The binder covered a face of a RelE/ParE family toxin, from a type II toxin-antitoxin system of unclassified Chloroflexota, where strands bearing glutamates lie beside a lysine-rich helix. Every structure, contact and outcome here reflects a computational model's view of the interface, and none was measured in a lab.

Target sequence: MYEINLSKKVEKELKNLRRSQPKHASQVKEKIDSLAYNPRSQDSKKVITRPEYLRVDSGEYRIFYKVFDNRKEIEIYRVDPRKDAFRW

Starting antibody Fv: VH: QVQLQQSGAELVKPGASVKLSCKASGYTDEYDAFQWVKQRPGQGLEWIGEIFPDDGETNYNQKFKGKATLTVDTSSSTAYMQLSSLTSEDSAVYYCANYLPSRSYWGQGTTLTVSS VL: DVVMTQTPLSLPVSLGDQASISCRSSQSLLNSFGSSKLHWYLQKPGQSPKLLIYKASKRESGVPDRFSGSGSGTDFTLKISRVEAEDLGVYFCSQSLEDDYTFGGGTKLEIK

Here is the predicted structure of the unmutated complex.
Amino acid sequence: MYEINLSKKVEKELKNLRRSQPKHASQVKEKIDSLAYNPRSQDSKKVITRPEYLRVDSGEYRIFYKVFDNRKEIEIYRVDPRKDAFRW
Amino acid sequence: QVQLQQSGAELVKPGASVKLSCKASGYTDEYDAFQWVKQRPGQGLEWIGEIFPDDGETNYNQKFKGKATLTVDTSSSTAYMQLSSLTSEDSAVYYCANYLPSRSYWGQGTTLTVSS
Amino acid sequence: DVVMTQTPLSLPVSLGDQASISCRSSQSLLNSFGSSKLHWYLQKPGQSPKLLIYKASKRESGVPDRFSGSGSGTDFTLKISRVEAEDLGVYFCSQSLEDDYTFGGGTKLEIK
């Protein structure tokens, strides 16, 4: 089971989402939590321009993360609306 | 590897303003909020505030509202802090930092001396 | 604002001694993922702070295993099992749970 680490940016994004769209925030949090058990799920894809990073979707949101197998940690770097998740 | 390079030492007169810079190199899309920290000689660390480079949103320590103004130029990966109405109490080393989830990067610090 | 109280302010040691530094927060530092947002830094003379321990107990890469962090919620401890000369300097705890970051007042680890 991998430990989840959030960047300050992601903490801010989730806090804001909890205020404005609490159902979506709950779904995103559940998706992030699921990565602890399966960091490379079937819906996980490499970021084309930065293949050391992975992405998964939770509804209208895309989660960008990196897996550290040696210390069993996951670092979540971005959670964007899919319409805005355009570059890395 | 992320590196933070800060601008050089400043000697300024009371009442003036100064603008300090912090340039990030390396993987710019990994940068989290730029943090600014004050350290007076022989004293501890005071958090001044932060700026998120993606949207320019800021949070300030209430003590530094009106004293510090944070900006960022995303095209150059450079954060700025302007300090206004300088007094001798503003003489300190100022650090920029970027806290990633399991790592932190600190600049080398900029010494500001406010002297009449 | 989260207040961080760090003790002792000065900790004189002999090389090879065990050292213990305490940090207390005015409120719980546990986030919604169950992680304590408490970190430890070492600042050597003339240098910027360097991260040692993140999330109360995790060593940053390259930090020797003689450094250990423990605690949860509001009470945290940094231990150094056998102090070496390179460990001397000022130790700060910090919290990153709220919008404001705050630091403990520092503990100077110095030779008796």
């Amino acid at each position: 089971m991998y430990e989840i680490n959030l960047s300050k940016k992601v903490e801010k994004e989730l806090k804001n989402l909890r205020r404005s769209q609490p159902k979506h925030a709950s779904q995103v949090k559940e998706k992030i939590d699921s990565l602890a058990y399966n960091p490379r799920s079937q819906d996980s894809k490499k970021v084309i321009t930065r293949p050391e990073y992975l992405r998964v979707d939770s509804g209208e949101y895309r989660i960008f993360y990196k897996v550290f197998d040696n210390r069993k940690e996951i670092e979540i770097y971005r959670v964007d609306p899919r319409k805005d998740a355009f570059r890395w | 590897q992320v590196q933070l390079q800060q601008s050089g030492a400043e000697l300024v007169k009371p009442g003036a303003s100064v603008k300090l810079s912090c340039k990030a190199s390396g993987y710019t899309d990994e940068y989290d909020a730029f943090q600014w920290v004050k350290q007076r000689p022989g004293q501890g660390l005071e958090w001044i505030g932060e700026i998120f480079p993606d949207d320019g949103e800021t949070n300030y320590n209430q003590k530094f509202k009106g004293k510090a103004t944070l900006t960022v130029d995303t095209s150059s990966s450079t954060a700025y802090m302007q300090l206004s109405s300088l007094t001798s109490e503003d003489s300190a080393v100022y650090y920029c930092a970027n806290y990633l989830p399991s790592r932190s990067y600190w600049g080398q610090g900029t010494t500001l001396t406010v002297s009449s | 604002d989260v207040v961080m109280t760090q003790t002792p302010l000065s900790l004189p040691v002999s090389l090879g001694d065990q050292a213990s530094i305490s940090c207390r927060s005015s409120q719980s530092l546990l986030n919604s993922f169950g992680s304590s947002k408490l970190h430890w830094y070492l600042q050597k003379p003339g240098q910027s702070p360097k991260l040692l321990i993140y999330k109360a107990s995790k060593r940053e890469s390259g930090v020797p295993d003689r450094f250990s962090g423990s605690g949860s919620g509001t009470d945290f401890t940094l231990k150094i099992s056998r102090v070496e000369a390179e460990d001397l300097g000022v130790y700060f705890c910090s919290q990153s749970l709220e919008d404001d970051y705050t630091f403990g007042g520092g503990t100077k680890l110095e030779i008796k």

Numbering is sequential along each chain. Binder residues are marked VH or VL, and unmarked residues are the target's. At the start, acidic side chains in CDR-H2 paired with Lys8, Lys9 and Lys12, CDR-H3 lay across the strands, and CDR-L1 reached Leu6 and Lys29.

## Variant 1

VH E50Y/S102K was predicted to bind more weakly than the starting design, the first baseline. VH Tyr50 still lay against Lys8 but lacked the glutamate's salt bridge. VH Lys102 traded hydrogen bonds to Arg71 and Glu75 for a salt bridge to Glu75. Taking an acidic partner from Lys8 may have outweighed that gain.

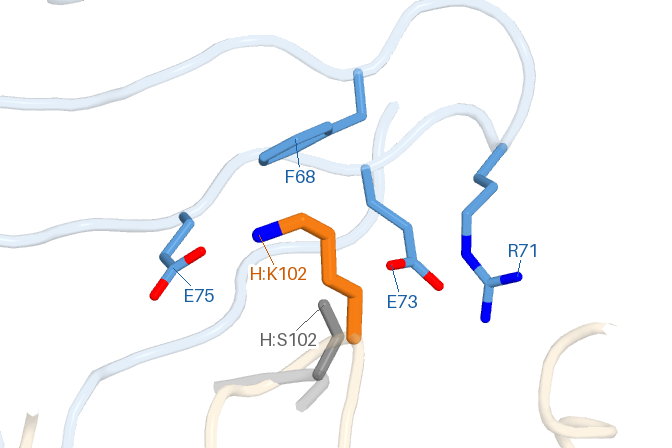
VH S102K near Arg71, Glu73 and Glu75, with the old side chain gray, the new one orange and target residues blue. Dashes in these pictures mark polar contacts in a single prediction; the text goes by what most predictions agree on, which may be fewer bonds.

## Variant 2

With VH P101W and VL S32D, the binder was expected to bind less tightly. In CDR-H3, VH Pro101 had covered Asn5, Leu6, Ser7, Glu75 and Tyr77, but tryptophan kept only Asn5. The binder shifted, suggesting that the indole was too bulky. VL Asp32 only grazed Lys15 and Arg18.

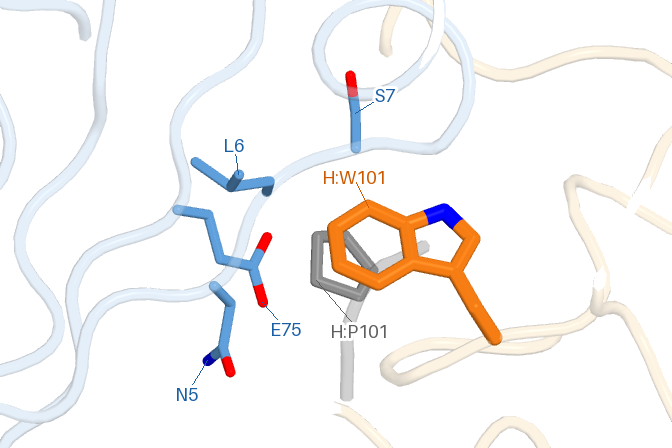
VH P101W near Asn5, Leu6, Ser7 and Glu75, with the old binder overlaid on the new pose.

## Variant 3

VH P101F and VL K58R made the binder a tighter predicted partner, and this became the baseline. VH Phe101 kept the proline's contacts and added Ile76, so a single aromatic ring appeared to fit the strands. In CDR-L2, VL Arg58 kept the salt bridge to Glu3, added one to Glu73 and hydrogen-bonded to the Arg71 backbone. Either change could have supplied the gain.

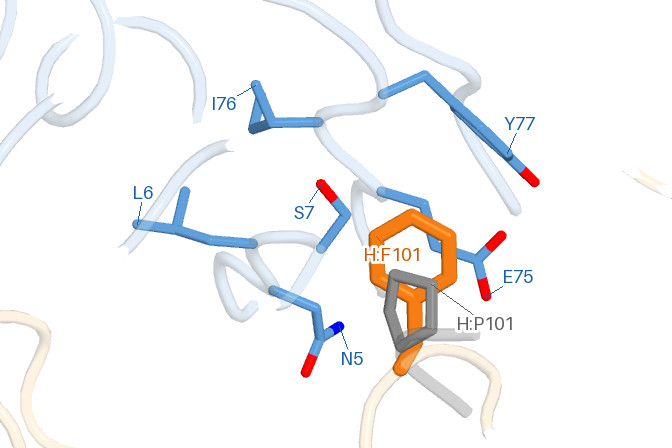
VH P101F with Asn5, Leu6, Ser7, Glu75, Ile76 and Tyr77.

## Variant 4

Against the new baseline, VH Y27F/D29R with VL F33S was modelled as weaker. VL Phe33 had rested on Ile4, Leu6, Lys29, Ile32 and Asp33, and serine left that largely nonpolar patch uncovered. In CDR-H1, VH Phe27 gained contact with Arg50 and VH Arg29 with Trp88, but the latter sat near the like-charged Arg78. Lost packing and repulsion were both plausible costs.

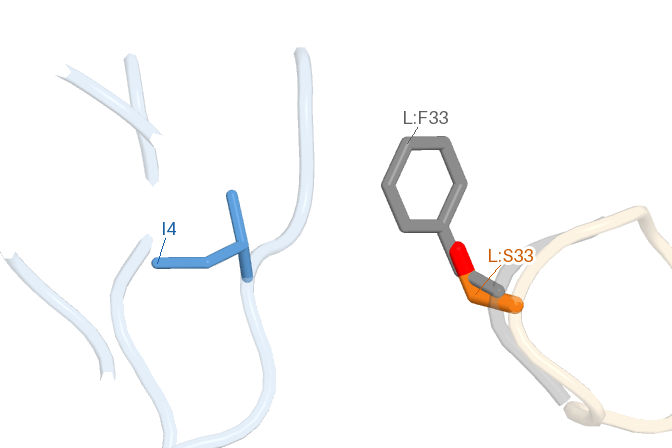
VL F33S near Ile4, with the old binder overlaid on the new pose.

## Variant 5

With VH D54E and VL K37R, binding was expected to be less tight. VH Glu54 formed a salt bridge to Lys9, which the aspartate had only brushed, and VL Arg37 preserved the bridge to Glu11. These contacts did not explain the decline, though elsewhere VH Arg103 lost its bridge to Glu75 and VL Tyr54 let go of Glu73.

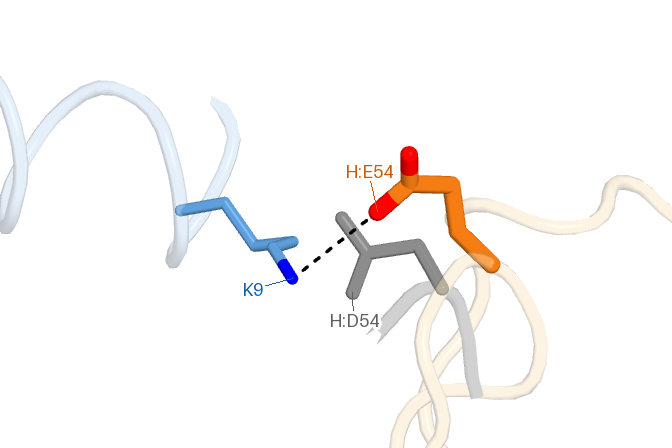
VH D54E beside Lys9.

## Variant 6

VH F101L and VL N31S gave the target a looser predicted partner. VH Leu101 held none of the ring's contacts steadily, while VL Ser31 grazed Glu11 as the asparagine had. Hydrophobicity alone therefore seemed insufficient on the strands, where a branched side chain may fit less well than a flat ring.

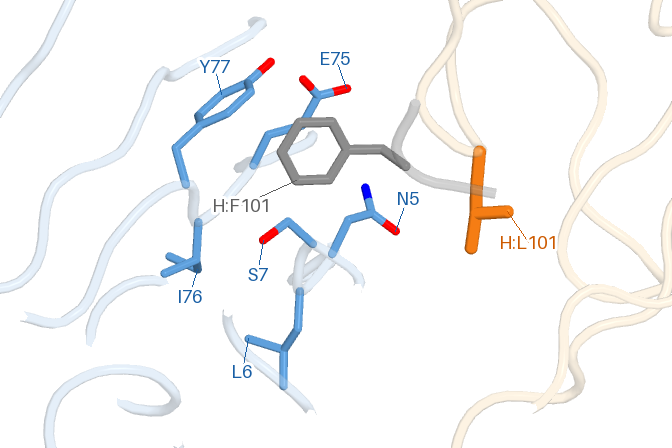
VH F101L with Asn5, Leu6, Ser7, Glu75, Ile76 and Tyr77.

## Variant 7

VH L100H with VL S32D/S35N was computed to bind more strongly than the baseline and replaced it. In CDR-L1, VL Asp32 formed a salt bridge to Arg18, where serine had merely brushed Lys29. VL Asn35 hydrogen-bonded to the Ile4 backbone in place of serine's bond to Glu3. VH His100 only skimmed Glu75 and Tyr77, so the VL changes offered the likelier explanation, though neither was isolated.

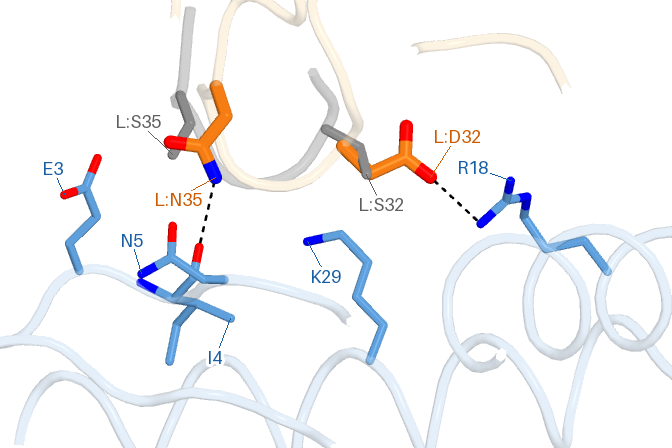
VL S32D/S35N among Glu3, Ile4, Asn5, Arg18 and Lys29.

## Variant 8

With VL S36N/D100P, the binder was expected to bind more tightly, and both changes entered the baseline. Neither position held the target before or after, so direct contacts gave no explanation. Nearby, VL Asp99 exchanged a backbone hydrogen bond to Lys8 for a salt bridge, perhaps because proline restrained CDR-L3.

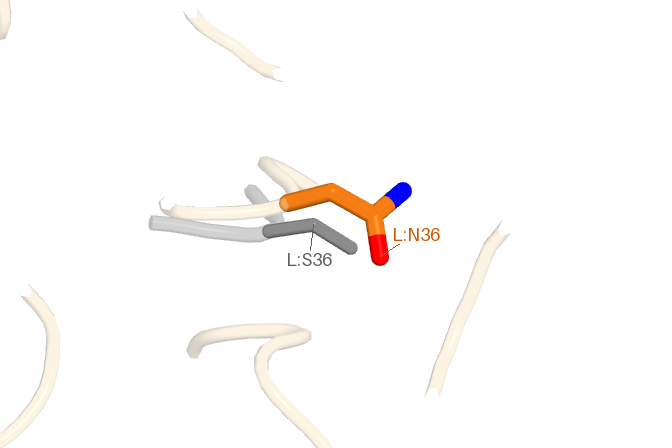
VL S36N, with no target residue close enough to draw.

## Variant 9

VH F101P with VL F33H/R58S made a far looser predicted partner. VH Pro101 lost Asn5, Leu6 and Ile76, and VL Ser58 gave up the salt bridges to Glu3 and Glu73. VL His33 gained a hydrogen bond to Asp33 but lost Ile4. Loosening several holds on the strands together probably accounted for the large drop.

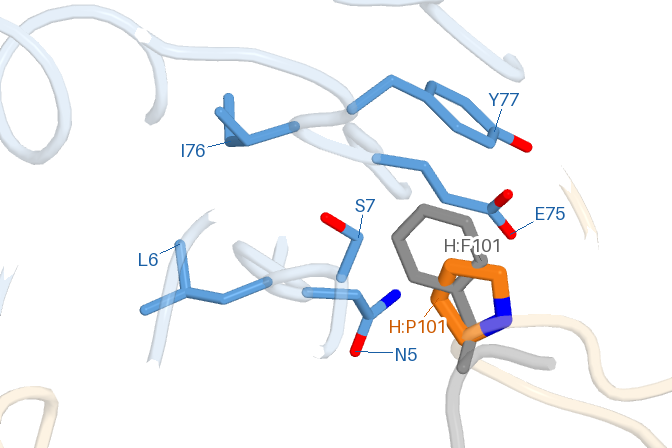
VH F101P with Asn5, Leu6, Ser7, Glu75, Ile76 and Tyr77.

## Variant 10

Compared with the baseline, VH D54N with VL F33Y was predicted to be weaker. Neutral VH Asn54 lost the salt bridges to Lys9 and Arg78. VL Tyr33 hydrogen-bonded to Asp33 but left Lys29 and Ile32, as though its hydroxyl had drawn the ring out of place. Either loss could have mattered.

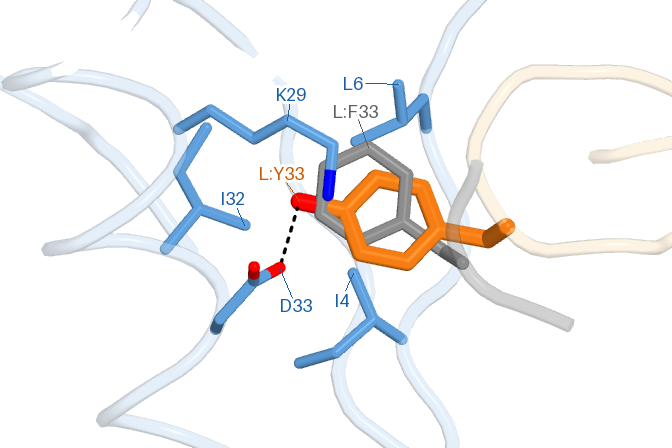
VL F33Y with Ile4, Leu6, Lys29, Ile32 and Asp33.

## Variant 11

With VL K37H/E98Q, the binder was expected to hold less tightly. VL His37 met Glu11 through packing and a hydrogen bond instead of a salt bridge. In CDR-L3, VL Gln98 scarcely reached Lys15, the glutamate's former partner. Neutral polar groups seemed poor substitutes for charges along this helix.

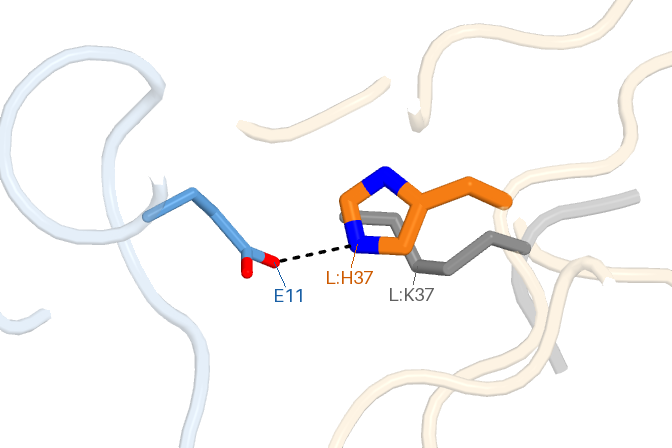
VL K37H beside Glu11.

## Variant 12

Given VH Y31I/F52I and VL F33L, the binder was modelled as a looser partner. VH Ile31 lost the tyrosine's packing against Arg78 and Trp88, and VH Ile52 only grazed Lys8, where the ring had covered Lys8 and Lys9. VL Leu33 kept Ile4 and Leu6 but fell short of Lys29 and Ile32. The smaller side chains probably buried too little surface between them.

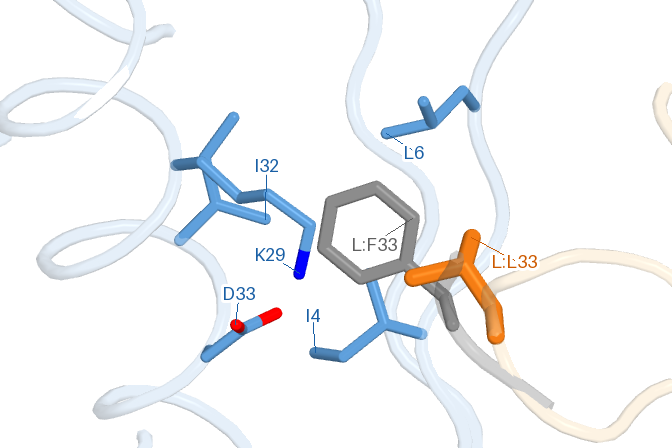
VL F33L with Ile4, Leu6, Lys29, Ile32 and Asp33.

## Variant 13

VH D55W with VL D32W was about equivalent in predicted binding, and the baseline stayed. The salt bridges to Lys9 and Arg18 gave way to packing, with VH Trp55 against Lys9 and Arg87, and VL Trp32 against Arg18, Ala25 and Lys29. Indole rings lie well along basic side chains, which may have repaid the lost charge pairs.

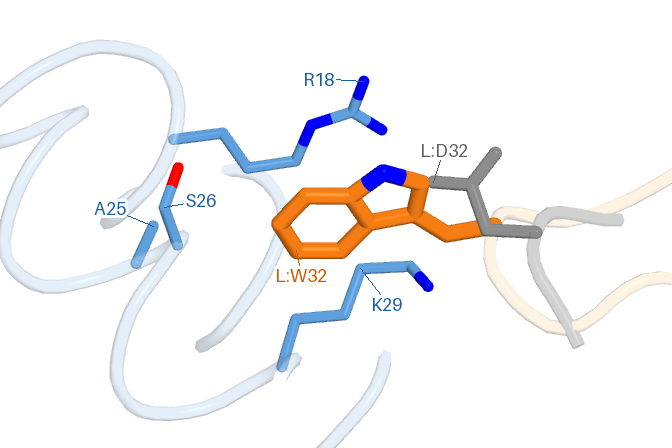
VL D32W with Arg18, Ala25, Ser26 and Lys29.

## Variant 14

With VH F52L/D54V and VL R58K, the binder was expected to bind about as tightly, and the changes were not kept. VH Leu52 preserved the packing on Lys8 and Lys9. VH Val54 lost the bridges to Lys9 and Arg78, and VL Lys58 held Glu3 but not Glu73. Those lost bridges thus appeared dispensable in this combination.

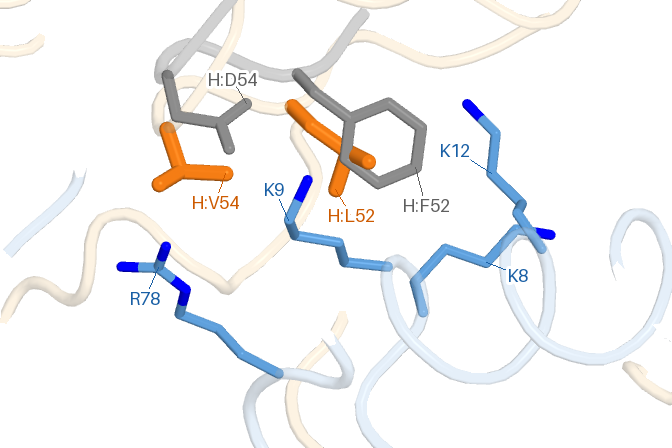
VH F52L/D54V with Lys8, Lys9, Lys12 and Arg78.

## Variant 15

VH T58S and VL S96L produced a looser predicted partner. VH Thr58 had only brushed Lys12, as VL Ser96 had Glu11, and neither replacement made steady contact. VH Tyr99 also came away from Lys8, but the contacts offered no clear cause.

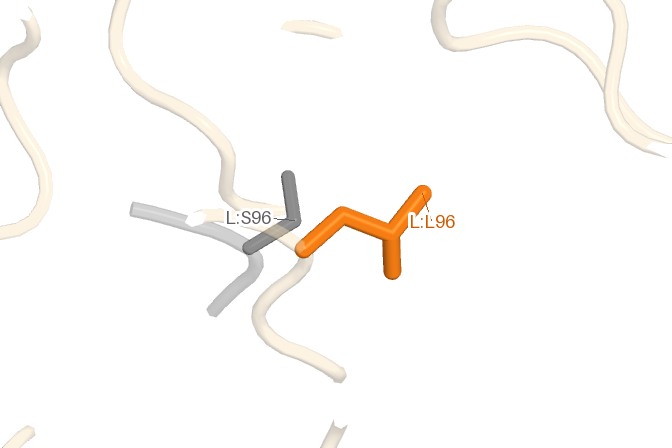
VL S96L, with no target residue near enough to show.

## Variant 16

VH Y31A/T58L was computed to be roughly equivalent to the baseline, which was retained. VH Ala31 touched Tyr77 instead of Arg78 and Trp88, and VH Leu58 remained at the fringe of Lys12. The ring of VH Tyr31 therefore seemed unnecessary.

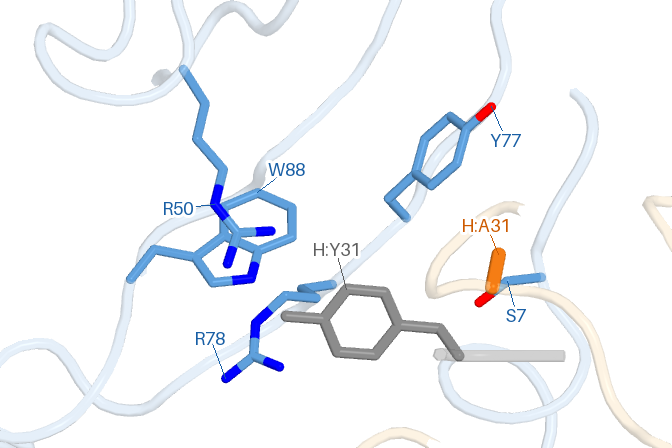
VH Y31A with Ser7, Arg50, Tyr77, Arg78 and Trp88.

## Variant 17

With VL F33Y/K55D/R58K, binding was expected to be less tight. VL Asp55 lost the lysine's salt bridge to Glu3 and hydrogen bond to Asn5. VL Tyr33 again bonded to Asp33 and left Lys29, while VL Lys58 lost Glu73. Since VL R58K had been tolerated earlier, the charge reversal and the tyrosine were the likelier causes.

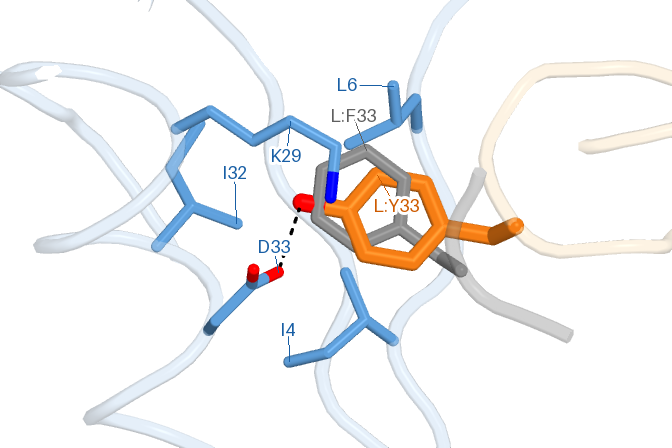
VL F33Y among Ile4, Leu6, Lys29, Ile32 and Asp33.

## The final design

Variant 8 was the best overall and was predicted to bind far better than the start. It carried VH L100H/P101F and VL S32D/S35N/S36N/K58R/D100P.

Final sequence: VH: QVQLQQSGAELVKPGASVKLSCKASGYTDEYDAFQWVKQRPGQGLEWIGEIFPDDGETNYNQKFKGKATLTVDTSSSTAYMQLSSLTSEDSAVYYCANYHFSRSYWGQGTTLTVSS VL: DVVMTQTPLSLPVSLGDQASISCRSSQSLLNDFGNNKLHWYLQKPGQSPKLLIYKASRRESGVPDRFSGSGSGTDFTLKISRVEAEDLGVYFCSQSLEDPYTFGGGTKLEIK

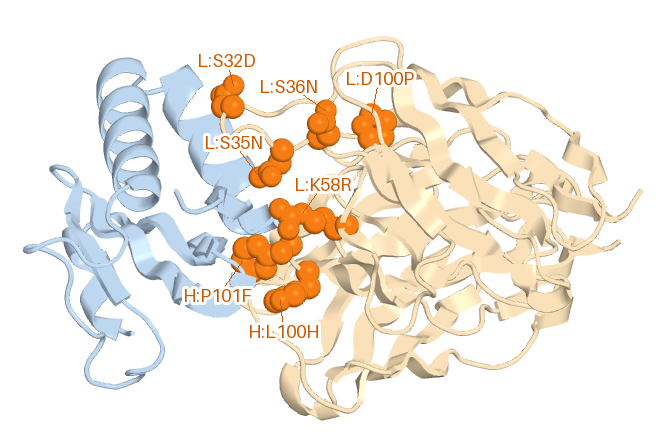
The final complex, with the target pale blue, the binder pale orange and side chains that differ from the start as orange spheres.

## What the target wants

Changes always came in groups, so each preference is an inference. The predictions favor phenylalanine at VH position 101, across Asn5 to Ser7 and Glu75 to Tyr77, and at VL position 33, against Ile4, Leu6, Lys29 and Ile32. Variants with proline, leucine or tryptophan at the former, or serine, histidine, tyrosine or leucine at the latter, fared worse.

Around these rings, the predictions favor complementary charges: VH Glu50 and VL Asp99 at Lys8, VL Lys37 at Glu11, VL Glu98 at Lys15, and VL Lys55 plus arginine or lysine at VL position 58 near Glu3. VL Asn35, Asn36 and Pro100 also came with predicted gains, the last two without touching the target.

There appears to be more freedom at VH positions 31, 52, 54 and 55 and VL position 32, which accepted alanine, leucine, valine, tryptophan and tryptophan respectively. The predictions argue mainly against replacing either favored phenylalanine, and against neutralizing or reversing the charges that face Glu3, Lys8, Glu11 and Lys15.